# Shaping a nanobody against Cmr5

The starting design is a 113-residue nanobody that sits against helices of its target, the CRISPR type III-B/RAMP module-associated protein Cmr5 from Pseudomonadota. All structures and binding effects here are computed, not measured.

Target sequence: MTTQNLPTMDQERARFALARIEAISKKDAVIQAEVRRYINGLPALIHMNGLGQAMAFYRSKSKGDDKKETSHKLIYDILGLWLCGKDSKGRIFSSSNDLLAAITQSDMQHYMAAQNEAQAVLEWLKKFAVALLATEEAKHE

Starting nanobody: DVQLQASGGGSVQAGGSLRLSCVASQNIEDMIFVGWYRQVPGSQRERVALILGGDKFYAGSVEGRFTISRDNAKNSIYLQMNNLKPEDSAVYYCRATSKKPYWGQGTQVTVSS

Modelled complex:
């Protein structure tokens, strides 16, 4: 018999991912298409280079105007919210709300847990991005 | 193009039930994603329920009261709405997505206290 009153971790990931992608689906089509593309590539980037290097790359691409939202910044902030947010069900880091800062202060055990958790939540983010976000063709409308 | 025809709306007293239906003109099996949204005048459409793969997702305000289902043989998507509240009053739209989203025309649900 399943315990219907308590969501699993995977259900919590899916609920979080859906809420984040629905918010992005309300932005302009260029942003949607970029986020869709970048999310689809991010798991491989993490696998090949590790979470720290992948997030440093994303943060470097988020430089510039704080008032300007970019597709890399949106994704960086989503993972930061999941891994560092005080109310997040996926919280791994309590040392900082900034993901890269938290990673650089972490021990190996927390770092590896965060990398595994990022991959797990990214599976749901990818599924919803494909289902809900505009493609390259749609950004010409 | 896929056409979606929504039906089953109407007026009901609080605590009542309604079942919404949405019939697709083409094979619904090919849809990645099916769902129900609702809209109150002056607001954006909001998700009520969706099916993605084998998983169902509900808005918190309807969880435990509404049930989404699909019947591929009948090319239909359903929303069973129980214990209706006045705040559930809205136009309900079905949605199915493959390469692009397809929307039904909407069916009005009015719940009186």
């Amino acid at each position: 018999m399943t315990t219907q009153n308590l969501p699993t971790m995977d259900q919590e990931r899916a609920r979080f991912a859906l809420a984040r992608i629905e918010a992005i689906s309300k932005k302009d089509a260029v942003i949607q298409a970029e986020v869709r593309r970048y999310i689809n590539g991010l798991p491989a980037l993490i696998h090949m280079n590790g979470l720290g290097q992948a997030m440093a790359f994303y943060r470097s691409k988020s430089k510039g105007d704080d008032k300007k939202e970019t597709s890399h910044k949106l994704i960086y902030d989503i993972l930061g919210l999941w891994l560092c947010g005080k109310d997040s069900k996926g919280r791994i880091f309590s040392s900082s709300n900034d993901l890269l800062a938290a990673i650089t202060q972490s021990d190996m055990q927390h770092y590896m847990a965060a990398q595994n958790e990022a991959q797990a939540v990214l599976e749901w983010l990818k599924k919803f991005a494909v289902a809900l976000l505009a493609t390259e063709e749609a950004k010409h409308e | 193009d896929v056409q979606l025809q929504a039906s089953g709306g109407g007026s009901v007293q609080a605590g009542g039930s309604l079942r919404l239906s949405c019939v697709a003109s083409q094979n619904i099996e090919d849809m990645i994603f099916v769902g129900w949204y609702r809209q109150v005048p002056g607001s954006q459409r909001e998700r009520v329920a969706l099916i993605l793969g084998g998983d169902k997702f509900y808005a918190g305000s309807v969880e435990g009261r509404f049930t989404i289902s699909r019947d591929n043989a009948k090319n239909s998507i359903y929303l069973q709405m129980n214990n209706l509240k006045p705040e559930d009053s809205a136009v309900y739209y079905c949605r199915a997505t493959s390469k692009k989203p397809y929307w039904g025309q909407g069916t009005q649900v009015t719940v009186s206290s």

Numbering is sequential along each chain rather than by an antibody scheme. In the binder's CDR2 loop, Leu50, Leu52, Asp55 and Phe57 cover a largely nonpolar target patch of Ala14, Leu18, Trp124, Lys127 and Phe128. Phe33 in CDR1 meets target Ala131 and Leu132. From the framework, Arg47 and Glu63 form salt bridges to target Glu22 and Arg15, respectively, and Gln44 hydrogen-bonds to target Lys26.

Each variant is built on, and compared with, the best design so far, called the template.

## 1. F57G + R95H

What happens with glycine at CDR2 position 57 and histidine at CDR3 position 95?

Result: Predicted affinity is lower, and no reliable pose emerges. Glycine removes the ring that lay against target Ala14, Leu18, Trp124 and Phe128, though either substitution could be responsible.

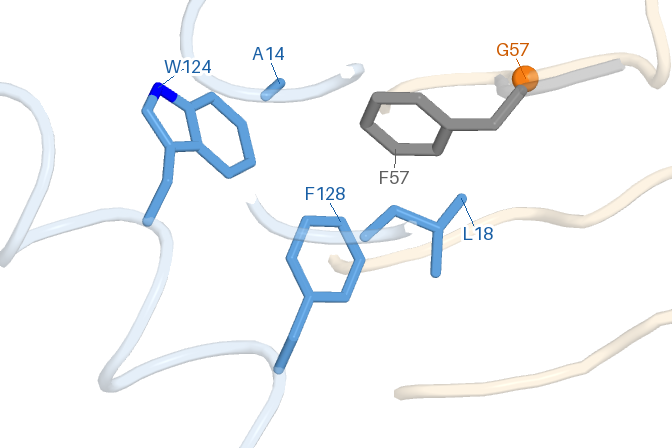
F57G overlaid on the template's pose near target Ala14, Leu18, Trp124 and Phe128, with the old residue gray, the new orange and the target blue. Here and below, any dashes link polar atoms that lie close in one sampled model; the text counts only contacts that most of the models share.

## 2. F33Q

How does glutamine fare in CDR1?

Result: The calculation disfavors it and cannot place the binder confidently. Phe33 touched target Ala131 and Leu132, nonpolar side chains that probably suit an amide poorly.

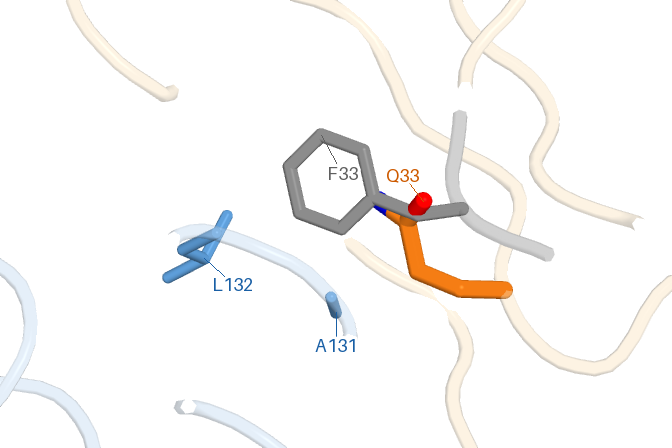
F33Q beside target Ala131 and Leu132.

## 3. R95L

What if leucine replaces the CDR3 arginine?

Result: The predicted effect is negative. Arg95 only grazed target Ala131 and Leu132, and the new pose is uncertain, so contacts do not explain this.

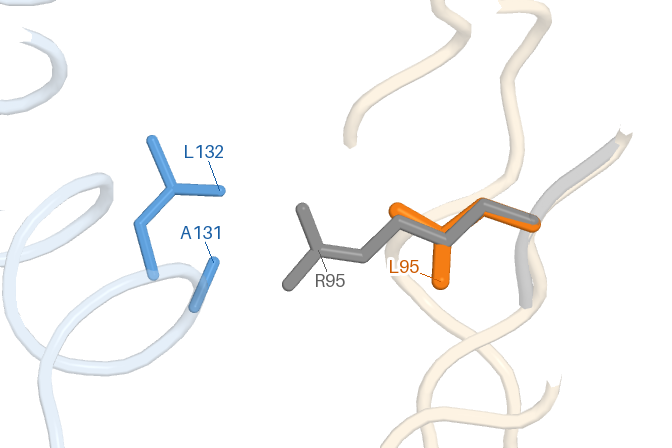
R95L overlaid on the template's pose near target Ala131 and Leu132.

## 4. L52P

What does proline do in CDR2?

Result: Predicted affinity is lower, with no dependable pose. Leu52 rested on target Lys127 and Phe128; proline may give up that packing or distort the loop.

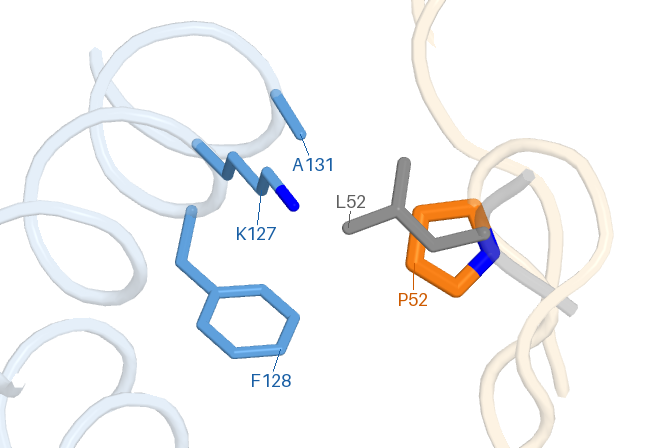
L52P beside target Lys127, Phe128 and Ala131.

## 5. L52V + T97A

How do smaller side chains in CDR2 and CDR3 compare?

Result: The pair is disfavored by the calculation, and its placement is unclear. Valine may fall short of target Lys127 and Phe128. Thr97 only brushed target Ala131, but its share cannot be separated.

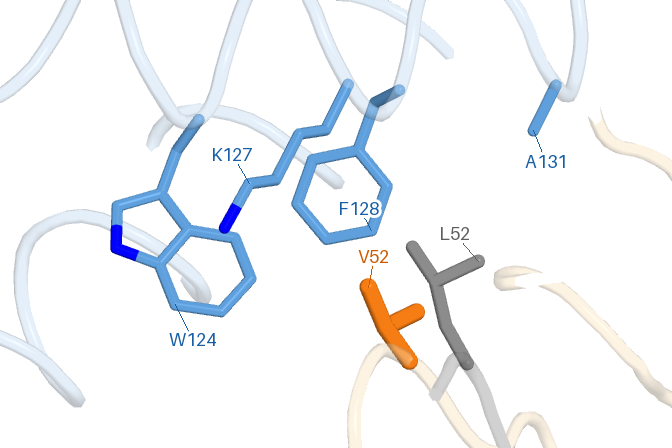
L52V beside target Trp124, Lys127, Phe128 and Ala131.

## 6. L52G + F57T

What follows from glycine and threonine in CDR2?

Result: The predicted effect is negative, and the pose is unresolved. Both original side chains touched target Phe128, so lost nonpolar coverage is a plausible cause.

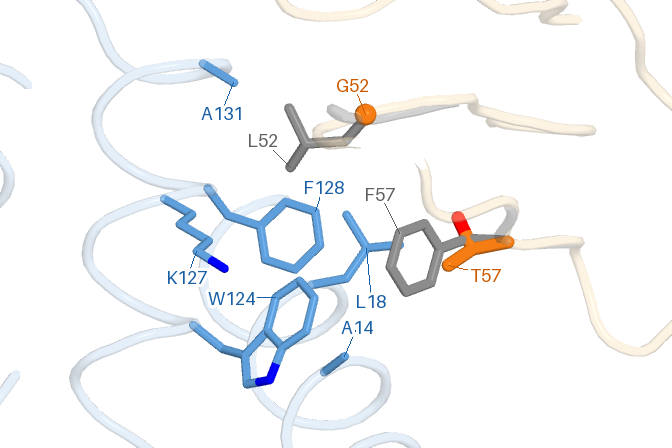
L52G + F57T overlaid on the template's pose near target Leu18, Trp124, Lys127 and Phe128.

## 7. F57V

Can valine stand in for Phe57?

Result: Predicted affinity is lower, without a trustworthy pose. Although nonpolar, valine is probably too small to span target Ala14, Leu18, Trp124 and Phe128.

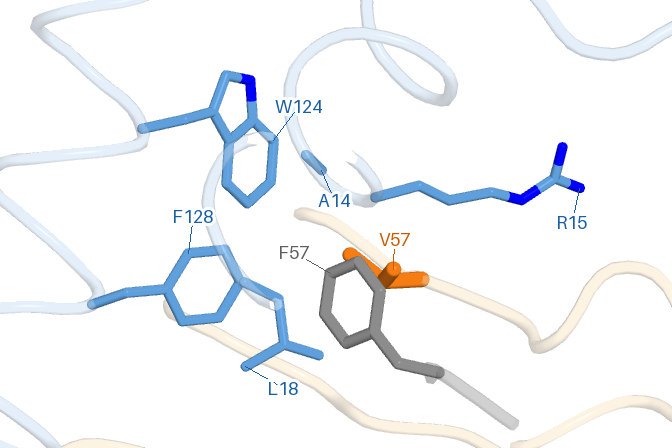
F57V beside target Ala14, Arg15, Leu18, Trp124 and Phe128.

## 8. R95G

What if position 95 has no side chain?

Result: The calculation disfavors glycine and gives no clear placement. Arg95's marginal contacts offer little explanation; added backbone flexibility might contribute.

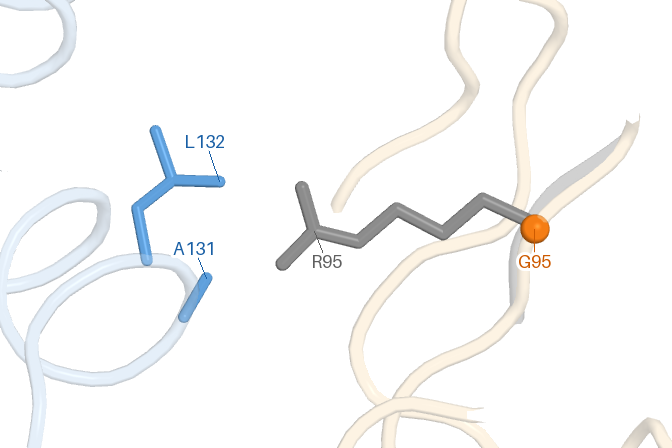
R95G overlaid on the template's pose near target Ala131 and Leu132.

## 9. R95Y

Does an aromatic ring suit position 95?

Result: Tyrosine has a negative predicted effect and an uncertain pose. Since leucine and glycine also lose ground, arginine may support the binder's own structure. The starting design remains the template.

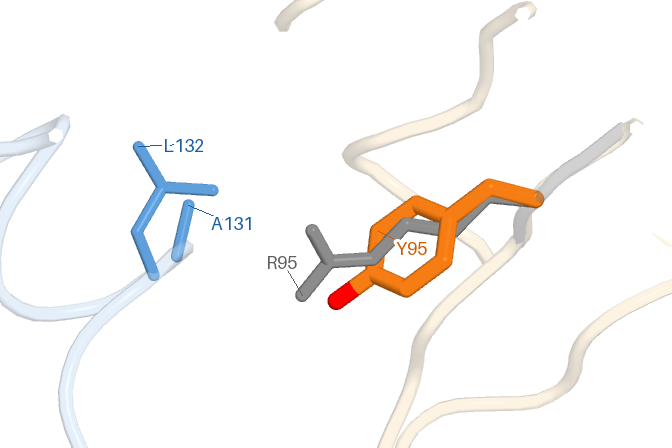
R95Y overlaid on the template's pose near target Ala131 and Leu132.

## 10. L52F + D55M

What do phenylalanine and methionine do together in CDR2?

Result: Predicted affinity is higher, and this becomes the template. Phe52 keeps leucine's contacts with target Lys127 and Phe128 and adds Trp124. Met55 retains aspartate's contact with target Trp124 and reaches Gln11, while binder Phe57 loses touch with Trp124. More nonpolar surface around the tryptophan may help, but neither substitution can be credited alone.

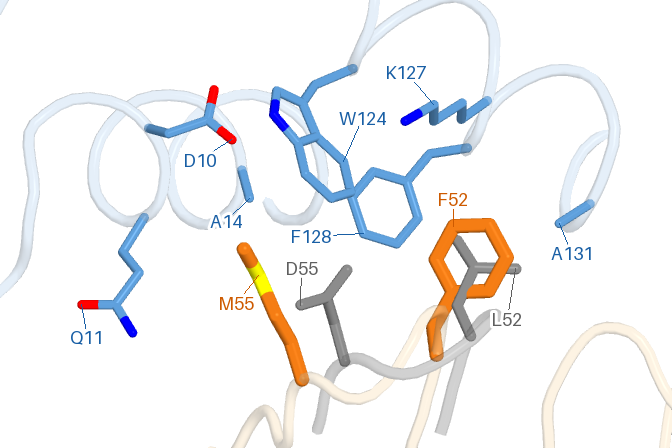
L52F + D55M beside target Gln11, Trp124, Lys127 and Phe128.

## 11. I32S

How does serine compare with isoleucine in CDR1?

Result: The calculation favors serine, which is carried forward. Neither residue steadily touches the target, so contacts leave the gain unexplained.

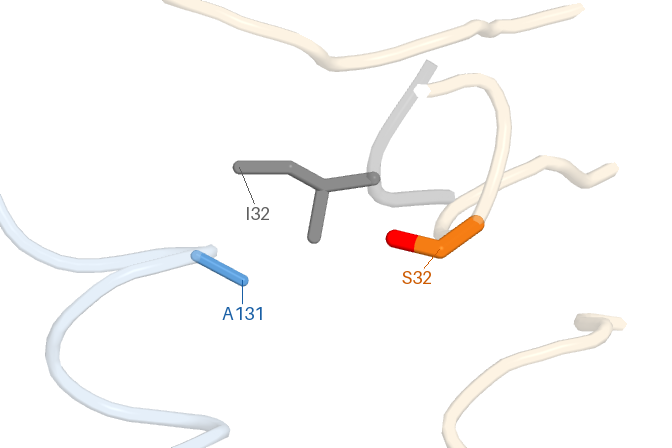
I32S shown with target Ala131.

## 12. F33L

Can leucine stand in for Phe33?

Result: The predicted effect is positive, and Leu33 joins the template. Phe33 was touching target Phe128, Ala131 and Leu132; leucine keeps only Leu132. Binder Phe52, however, gains target Trp124 and Ala131 relative to variant 11, suggesting that a smaller neighbor lets its ring settle better.

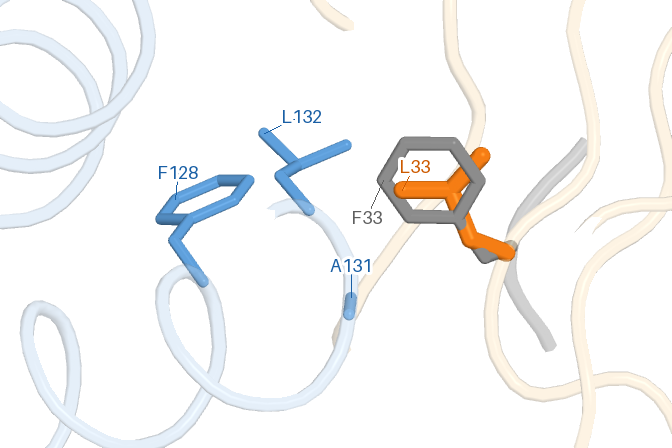
F33L beside target Phe128, Ala131 and Leu132.

## 13. L33I

What about leucine's isomer at the same position?

Result: Predicted affinity is lower. Ile33 touches target Ala131 as well as Leu132, but binder Leu50 loses target Leu18. Branching nearer the backbone may shift how the binder sits.

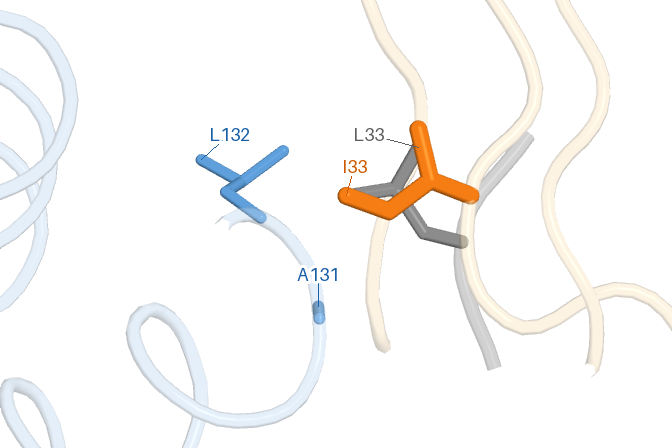
L33I beside target Ala131 and Leu132.

## 14. L33I + F57L

What if that isoleucine comes with leucine at position 57?

Result: The calculation strongly disfavors the pair. Ile33 again adds target Ala131, while Leu57 keeps target Ala14, Leu18 and Phe128 but loses Arg15. Binder Glu63 gains a salt bridge to that arginine, yet the template's contact from Met55 to target Asp10 disappears, as does Arg95's hydrogen bond to the target Ala131 backbone. Since L33I alone costs less, losing the ring probably adds to the penalty.

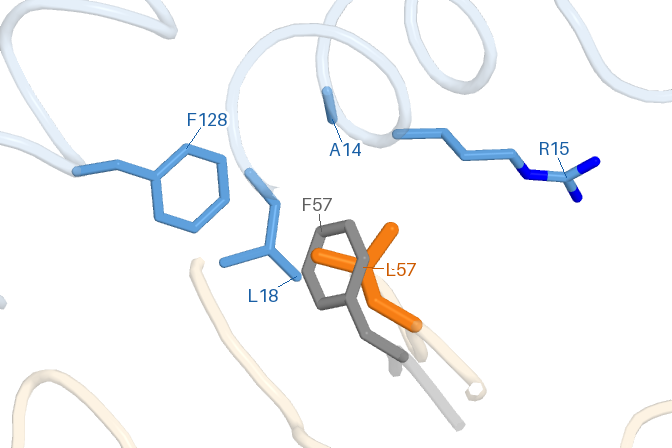
F57L beside target Ala14, Arg15, Leu18 and Phe128.

## 15. D30E + G53E

How do glutamates in CDR1 and CDR2 fare?

Result: Predicted affinity is higher, and both are kept. Gly53 scarcely reached target Trp124, whereas Glu53 lies against Trp124 and Lys127 and forms a salt bridge with the lysine. Binder Met55 loses target Asp10, and position 30 makes no steady contact before or after. The charge pair is a plausible explanation, though G53E is not tested alone.

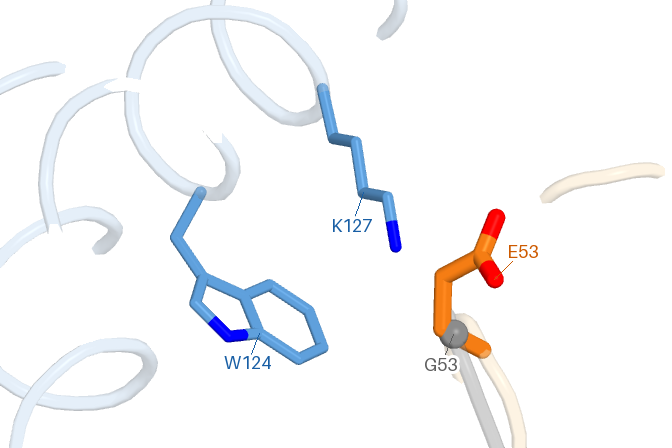
G53E beside target Trp124 and Lys127.

## 16. F57D

Does a negative charge suit position 57?

Result: The predicted effect is strongly negative. Asp57 forms a salt bridge with target Arg15 and keeps Leu18, but gives up Ala14 and Phe128. Binder Glu53 loses target Trp124, and Met55 trades target Gln11 for Phe128. The charge pair apparently cannot repay the lost nonpolar packing.

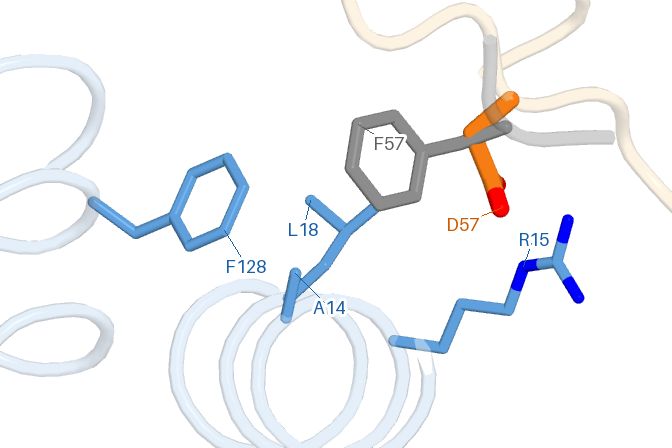
F57D beside target Ala14, Arg15, Leu18 and Phe128.

## 17. F57V

How does valine fare on the current template?

Result: Predicted affinity is much lower. Val57 touches target Arg15 and Leu18 but no longer Ala14 or Phe128. Binder Glu63 gains a salt bridge to target Arg15, while Glu53 loses target Trp124. Again, valine seems too short.

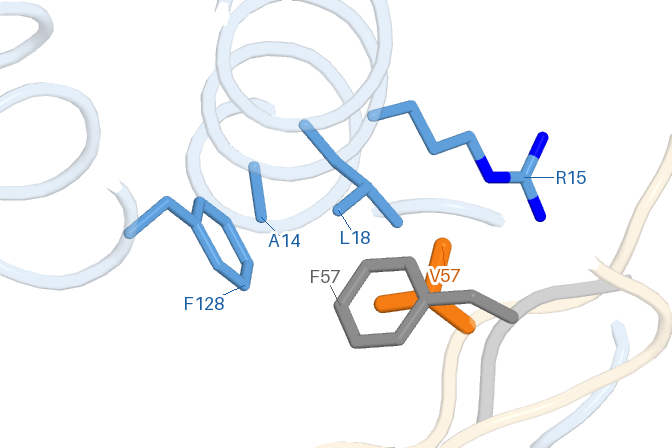
F57V beside target Ala14, Arg15, Leu18 and Phe128.

## The final design

The best design is variant 15, carrying D30E + I32S + F33L + L52F + G53E + D55M. Its predicted affinity is much higher than the starting design's, and its interface is modelled with confidence.

Final nanobody: DVQLQASGGGSVQAGGSLRLSCVASQNIEEMSLVGWYRQVPGSQRERVALIFEGMKFYAGSVEGRFTISRDNAKNSIYLQMNNLKPEDSAVYYCRATSKKPYWGQGTQVTVSS

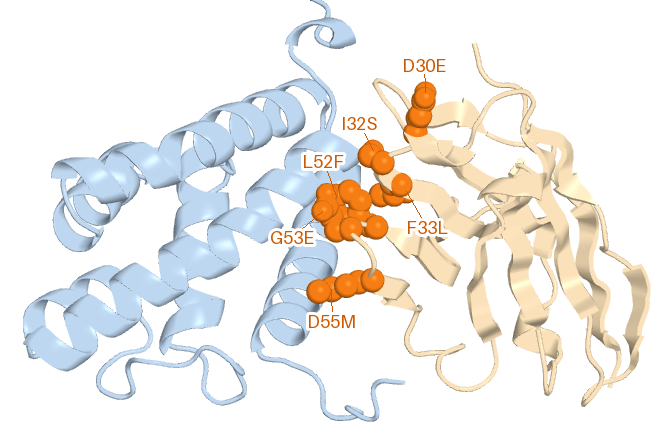
The final complex, with the target pale blue, the binder pale orange and side chains that differ from the start as orange spheres.

## What Cmr5 wants from a binder

The predictions favor a nonpolar core, supplied mainly by CDR2, with complementary charges beside it. Position 57 does best as phenylalanine, spanning target Ala14, Arg15, Leu18 and Phe128. Aromatic Phe52 and flexible Met55 are favored together around target Trp124. Leucines at 33 and 50 meet target Leu132 and Leu18, respectively, while acidic Glu53 pairs with target Lys127 and basic Arg47 with target Glu22. Serine is favored at 32 without steady contact.

The predictions argue against smaller or charged residues at 57, proline and possibly other small residues at 52, glutamine or isoleucine at 33, and replacing Arg95. Here, a new salt bridge is favored only when the nonpolar core stays in place.